# Fitting a minibinder to a Ciceribacter dehydrogenase

How do you grip a surface where oily side chains sit among hydroxyls, exposed backbone and charges of both signs? A binder has to cover the nonpolar parts while offering partners to any polar groups it cuts off from water. That is the problem at this site on a 3-hydroxyisobutyrate dehydrogenase-like beta-hydroxyacid dehydrogenase from Ciceribacter.

The target sequence: MKIALVGFGDVGQAFATELLKWNHVSVAAFDTQFLGKGGWLWDHACAMGVQAVDCPSMSACGADVVISAVTADECEEAAMAAADCIMAGQYFFDLNSASPKTKQRAASHIECAGGLYVEGAIMAPVAERGLHVPILSGGAHAMVLATRLNPLGMSITPFSADIGRVSAAALCRNLLVEGLEALLDDCLAIARHAGVEKAVYQSLAEDFPSIDWAGLVHAMRPDSTENHPATTAEMLEAADMMDEFGYDGRLERALAFHRKCGTGGNIAQ

The starting binder, a helical miniprotein of 75 residues: SSAAFRAELEELLKDMDADELRNVLKNVERYKKAFMGSVAATEPEALDPDSVKTMLDQAKMFWDATQEFLNARLG

Here is the predicted structure of the unmutated complex.
Amino acid sequence: MKIALVGFGDVGQAFATELLKWNHVSVAAFDTQFLGKGGWLWDHACAMGVQAVDCPSMSACGADVVISAVTADECEEAAMAAADCIMAGQYFFDLNSASPKTKQRAASHIECAGGLYVEGAIMAPVAERGLHVPILSGGAHAMVLATRLNPLGMSITPFSADIGRVSAAALCRNLLVEGLEALLDDCLAIARHAGVEKAVYQSLAEDFPSIDWAGLVHAMRPDSTENHPATTAEMLEAADMMDEFGYDGRLERALAFHRKCGTGGNIAQ
Amino acid sequence: SSAAFRAELEELLKDMDADELRNVLKNVERYKKAFMGSVAATEPEALDPDSVKTMLDQAKMFWDATQEFLNARLG
């Protein structure tokens, strides 16, 4: 089986590491950092035994399954580029945290080219579980793709025949988690400054006795292994989803630029 | 269509041995159970009856096709 990775970030590298353990699996990868051939990421892919591809329009060529894990704002562009070389019977597994309508447009590009689109969402941190991370799948081919990939050690659960339900579930969860964390971060900073932090925790514990507020705040710390903040791009897709359903997305869009959220991928600046 | 989905299943199953086909039967039942759990957790007004029917019809076609291929390996 040939698997093509579109995107060679944390997800793509974790998946390649485990997939290459199978003697009947070959892995190719494309990443925008491969343009011009060379650099650390290209050399790392080659050292792993991954076939590095330096052209986005050739990213899907000859693969049985294409797995897309780019950034949320590149989701549709990656599908459009892959569609240039997709052939009938090839699967395109889209793991990006994009809005339902973005996934539906990506699906249209792949299916118009004769490919088999499957929507996916990673439901836990990849760092701990690698290839075995829980994934929901959606679309007409969701069950068949799960049957192809789960024997390789993936943990895909078919969720819906529709494109968009998997994305909606994942983005709603992420929006609630990030929103709660942003408010806790701001309010607790003020409560500490004003000397009222204990009073705030006591009031919360009275109304929500089953919530471990101290545990949540601990998990939010920058050095916590449980801290997996969403990116600005992912939160903007969640805000776009609000607009797609006819809700006002202004609160959610403002959340995407909160200091808690907006630094996930850009610390090097 | 049903014919296009059947062709997709045959392409998947054609190179599987009997042990692999038995595992597919187990997984199709597991996948159907997971899907029905999702349906049960959904408000009735939010369910698309055609989508639910499509998923259940596909699960049945998948099971039936896999059983047919398994019987051919055992015959």

All structures and binding effects here are computed predictions, not measurements. Each step makes one or two replacements in the baseline, the best design so far.

1. Ala59 to Ile changes a residue in the binder's third helix that rests against the target's Met143. The predicted consequence is greatly strengthened binding, and this variant becomes the baseline. Ile59 meets the same methionine, and its larger, branched side chain probably fills space that alanine leaves empty. The gain comes even though the binder's Tyr31 loses a hydrogen bond to the target's Asn150.

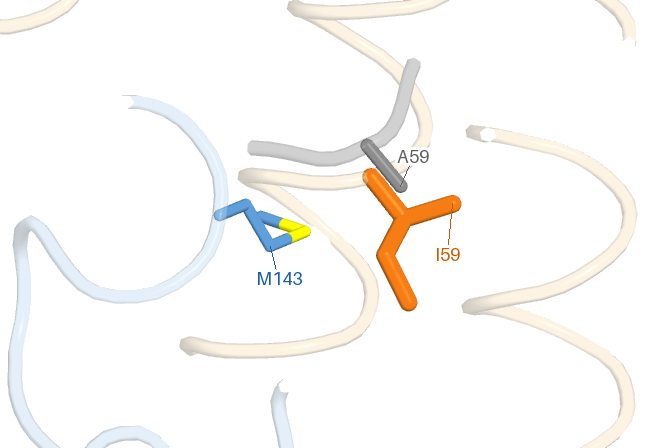
Ala59 to Ile beside the target's Met143, with the old side chain in gray, the new one in orange and target residues in blue. Dashes in these pictures mark polar contacts in a single prediction; the description keeps to bonds found in a majority of the models.

2. Gln58 to Val alters the neighboring position, which only brushes the target's Ala140 and Met143. Computed for this replacement is weaker binding, so Gln58 stays. Valine does pack against Met143, but it lacks glutamine's polar tip and is less comfortable in a helix, either of which could outweigh that contact.

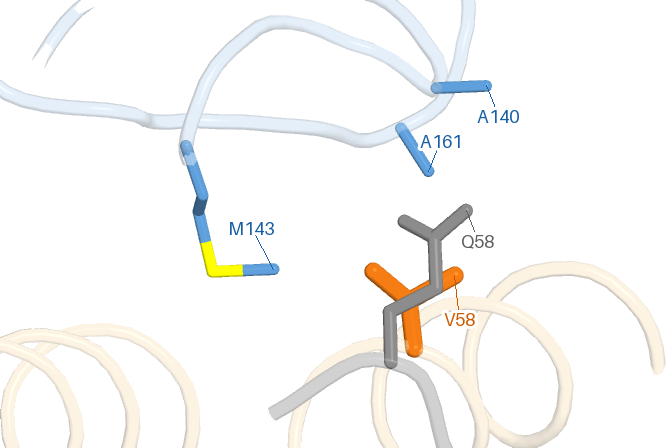
Gln58 to Val, with the target's Ala140, Met143 and Ala161.

3. Glu11 to Val removes a charge from the first helix, where the glutamate grazes the target's Arg148. In terms of predicted binding, this is neither a gain nor a loss, and the baseline stands. Valine makes equally faint contact with Arg148, suggesting that this position lies at the margin of the interface.

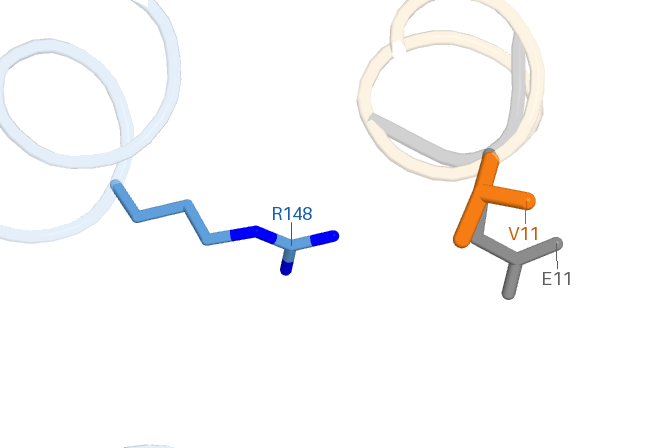
Glu11 to Val, near the target's Arg148.

4. Glu11 to Arg comes together with Leu12 to Phe. While Glu11 hardly reaches the target, Leu12 lies against its Val144, Thr147 and Arg148. The modelled consequence is roughly preserved binding, and neither replacement is kept. Arg11 finds no lasting partner, and Phe12 covers the same residues as leucine, so the patch seems to accept a larger hydrophobic group.

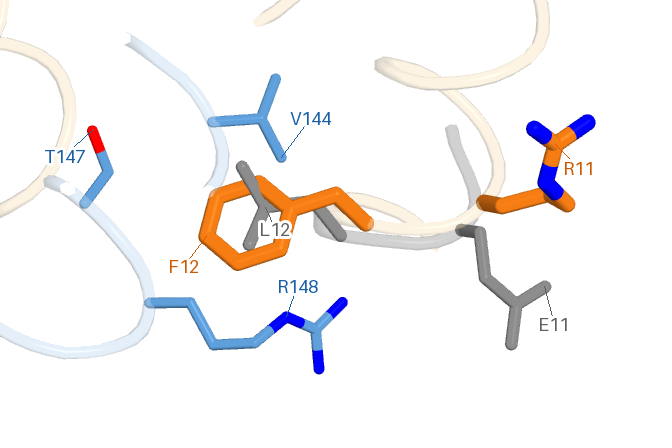
Leu12 to Phe and Glu11 to Arg, with the target's Val144, Thr147 and Arg148.

5. Met55 to Tyr replaces a third-helix side chain nestled against the target's Met143, Ser160 and Ala161. Computed binding is essentially unaltered, so Met55 remains. Tyrosine keeps Met143 and Ala161 but gives up Ser160, while the binder's Tyr31 gains a hydrogen bond to the target's Thr147. The ring apparently does much the same job as the flexible methionine.

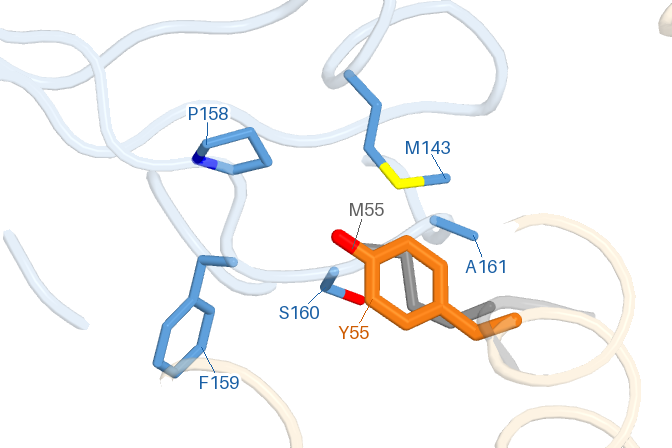
Met55 to Tyr, with the target's Met143 and Pro158 through Ala161.

6. Ser38 to Phe enlarges a second-helix residue that touches the target's Phe159. For predicted binding, it is about level with the baseline, which is retained. The new ring reaches the target's Arg165 as well as Phe159. These contacts may be too exposed to water to add much.

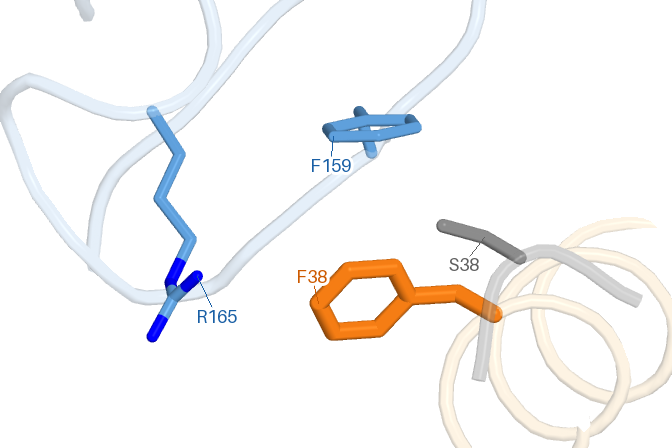
Ser38 to Phe, with the target's Phe159 and Arg165.

7. Leu12 to Ser and Ile59 to Val shrink two side chains, the first lying on the target's Val144, Thr147 and Arg148, the second on its Met143. The predicted consequence is severely weakened binding, and the pair is dropped. The binder can no longer be placed reliably on the target, so there are no new contacts to read. Lost nonpolar packing is a plausible cause, though this step alone cannot divide the blame.

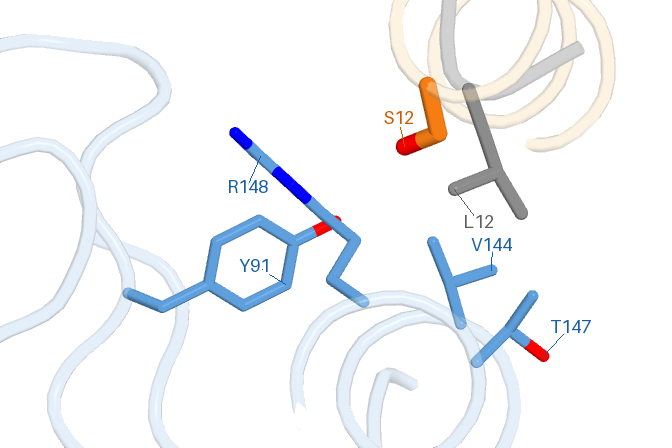
Leu12 to Ser, with the target's Tyr91, Val144, Thr147 and Arg148.

8. Leu12 to Val is paired with Leu47 to Tyr. Leu12 covers the target's Val144, Thr147 and Arg148, whereas Leu47, in a binder loop, has no consistent contact. Computed for the pair is far weaker binding, so both leucines stay. Val12 retains the same neighbors, and Tyr47 leans on the target's Arg165, so the contacts do not readily explain the loss. Valine may be too short to pack snugly, but the tyrosine could also be responsible.

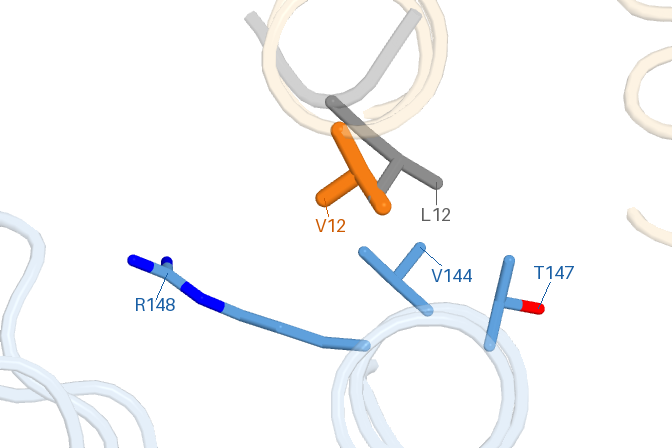
Leu12 to Val, with the target's Val144, Thr147 and Arg148.

9. Asn27 to Gln lengthens a second-helix residue that has no stable contact with the target. In terms of predicted binding, it is an improvement, and it joins the baseline. Gln27 packs against the target's Thr147 and hydrogen-bonds to its Asn150, probably because the extra methylene brings the amide within reach. Elsewhere, the binder's Tyr31 gains hydrogen bonds to Thr147, and its Asp48 forms a salt bridge with the target's Arg165. Both also appear in step 4 without benefit, which points toward the glutamine's own contacts.

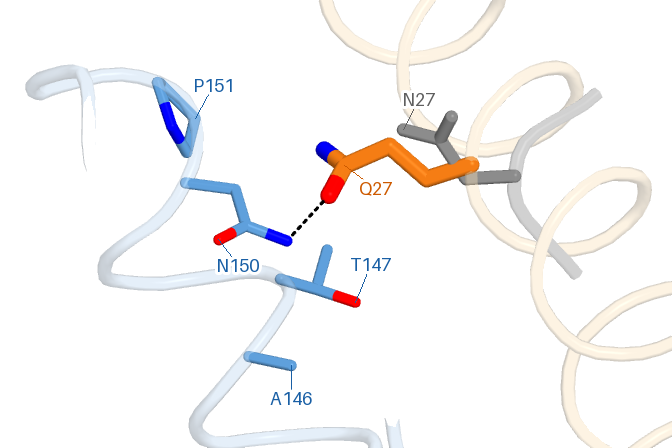
Asn27 to Gln, with the target's Ala146, Thr147, Asn150 and Pro151.

10. Ser51 to Asp and Phe62 to Leu both fall in the third helix. Ser51 hydrogen-bonds to the target's Asp162, and Phe62 spans its Met143, Val144 and Thr147. The expected consequence is strengthened binding, and both replacements are carried forward. Asp51 forms a salt bridge with the target's Arg165 and hydrogen-bonds to Ser160 and the backbone of Ala161, which may offset its closeness to the negative Asp162. Leu62 keeps only Met143, while the binder's Arg30 gains hydrogen bonds to the target's Thr157 and Ile156 backbone. Neither replacement is tested alone, so the credit belongs to the pair.

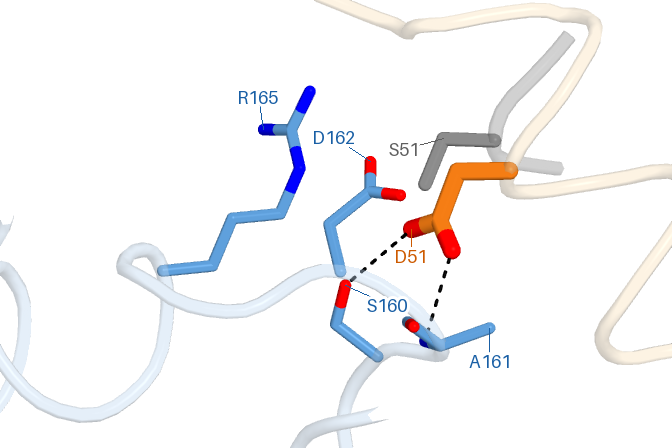
Ser51 to Asp, with the target's Ser160, Ala161, Asp162 and Arg165.

11. Glu8 to Ile and Leu62 to Arg remove one charge and add another. Glu8, in the first helix, hydrogen-bonds to the target's Tyr91 and His141 and packs against His141 and Val144, while Leu62 touches its Met143. Computed binding is much weaker, and the baseline is unchanged. No dependable bound arrangement emerges. Isoleucine cannot make glutamate's hydrogen bonds, and arginine brings charge to a nonpolar patch, so either or both could be at fault.

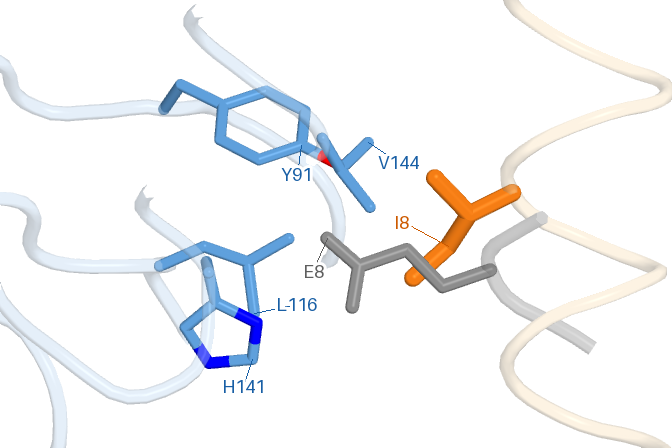
Glu8 to Ile, overlaid on the baseline's pose, with the target's Tyr91, Leu116, His141 and Val144.

12. Ile59 to Val, now alone, trims a carbon from a side chain resting on the target's Met143. In modelled binding, it is neither an advance nor a setback, and Ile59 stays. Valine still reaches Met143, so either branched residue seems sufficient. This makes Ser12 the likelier culprit in step 7, although the baseline has changed since then.

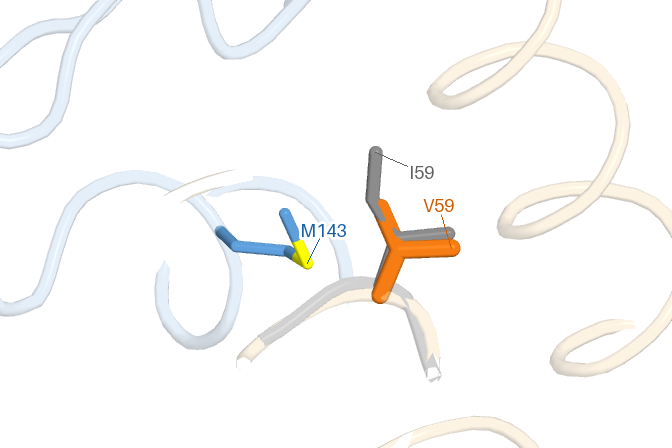
Ile59 to Val, beside the target's Met143.

13. Tyr31 to His and Ser38 to Leu alter the second helix. Tyr31 packs against the target's Met143 and Pro158 and hydrogen-bonds to its Thr147 and Asn150, while Ser38 now just skims its Phe159. The predicted consequence is weakened binding, and the pair is set aside. His31 contacts only Pro158, including a hydrogen bond to its backbone, and Leu38 settles on Phe159. The binder's Gln27 and Arg30 also lose their hydrogen bonds to the target. Since position 38 tolerates bulk in step 6, losing tyrosine's reach is the more probable cause.

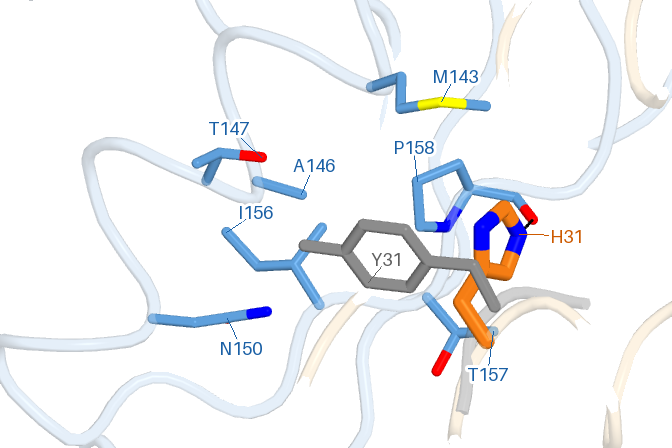
Tyr31 to His, with target residues including Met143, Thr147, Asn150 and Pro158.

14. Ser38 to Ala takes the hydroxyl off a residue in glancing contact with the target's Phe159. Computed for this replacement is practically unaltered binding, and serine is retained. Ala38 has no persistent contact, and the binder's Arg30 lets go of the target's Ile156 and Thr157, suggesting that these interactions contribute little.

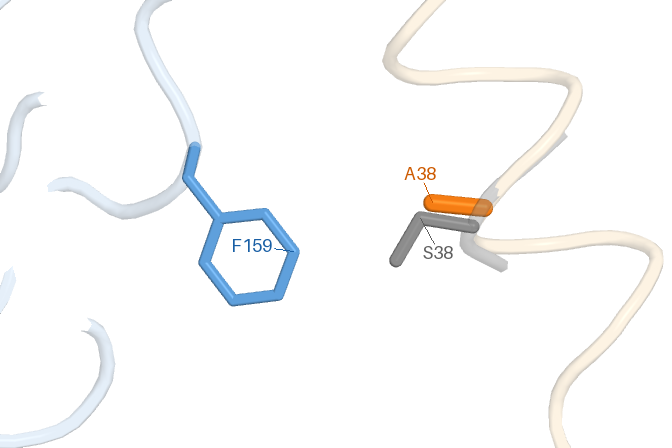
Ser38 to Ala, near the target's Phe159.

15. Arg30 to Ser shortens the second-helix residue that hydrogen-bonds to the target's Thr157 and Ile156 backbone. In terms of predicted binding, it about matches the baseline, which keeps Arg30. Serine makes no regular contact with the target. Arginine's hydrogen bonds may only just repay the cost of shedding water and immobilizing a long side chain.

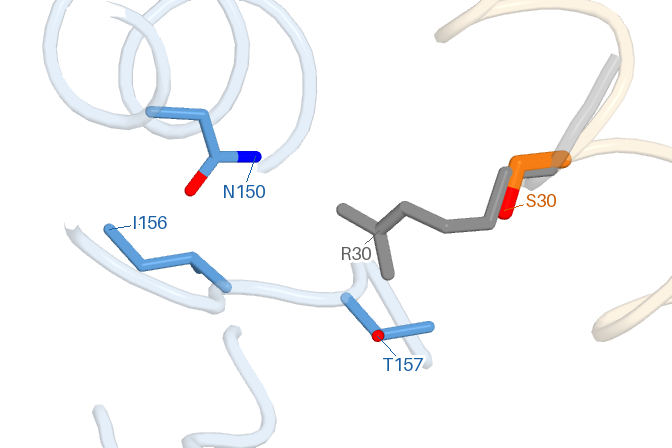
Arg30 to Ser, with the target's Asn150, Ile156 and Thr157.

The best design overall is the one from step 10, carrying Asn27 to Gln, Ser51 to Asp, Ala59 to Ile and Phe62 to Leu. It is predicted to bind far better than the start, with a confidently modelled interface.

Its sequence: SSAAFRAELEELLKDMDADELRNVLKQVERYKKAFMGSVAATEPEALDPDDVKTMLDQIKMLWDATQEFLNARLG

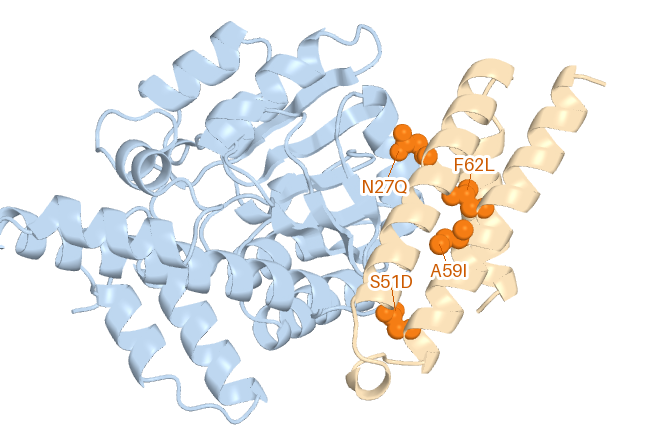
The final complex, with the target in pale blue, the binder in pale orange and side chains that differ from the start as orange spheres.

What does this target want from a binder? The predictions favor nonpolar cover for the target helix bearing Met143, Val144 and Thr147. On the binder, that means Ile or Val at 59, a large hydrophobe such as Leu or Phe at 12, and Met or Tyr at 55. The binder's Phe5 and Val24 also touch this helix but are never varied.

Around that core, the predictions favor polar binder residues that reach their partners: Gln27 and Tyr31 toward the target's Asn150 and Thr147, Glu8 toward its Tyr91 and His141, and Gln58 toward its Ala140 backbone. Asp51, facing the target's Ser160 and Arg165, is favored in combination with Leu62. Binder positions 11, 30 and 38 appear permissive.

The predictions argue against Ala at 59 and Val at 58. With less certainty, because the evidence comes from paired replacements, they also argue against shrinking position 12, shortening Tyr31, making position 8 nonpolar or putting a charge at 62.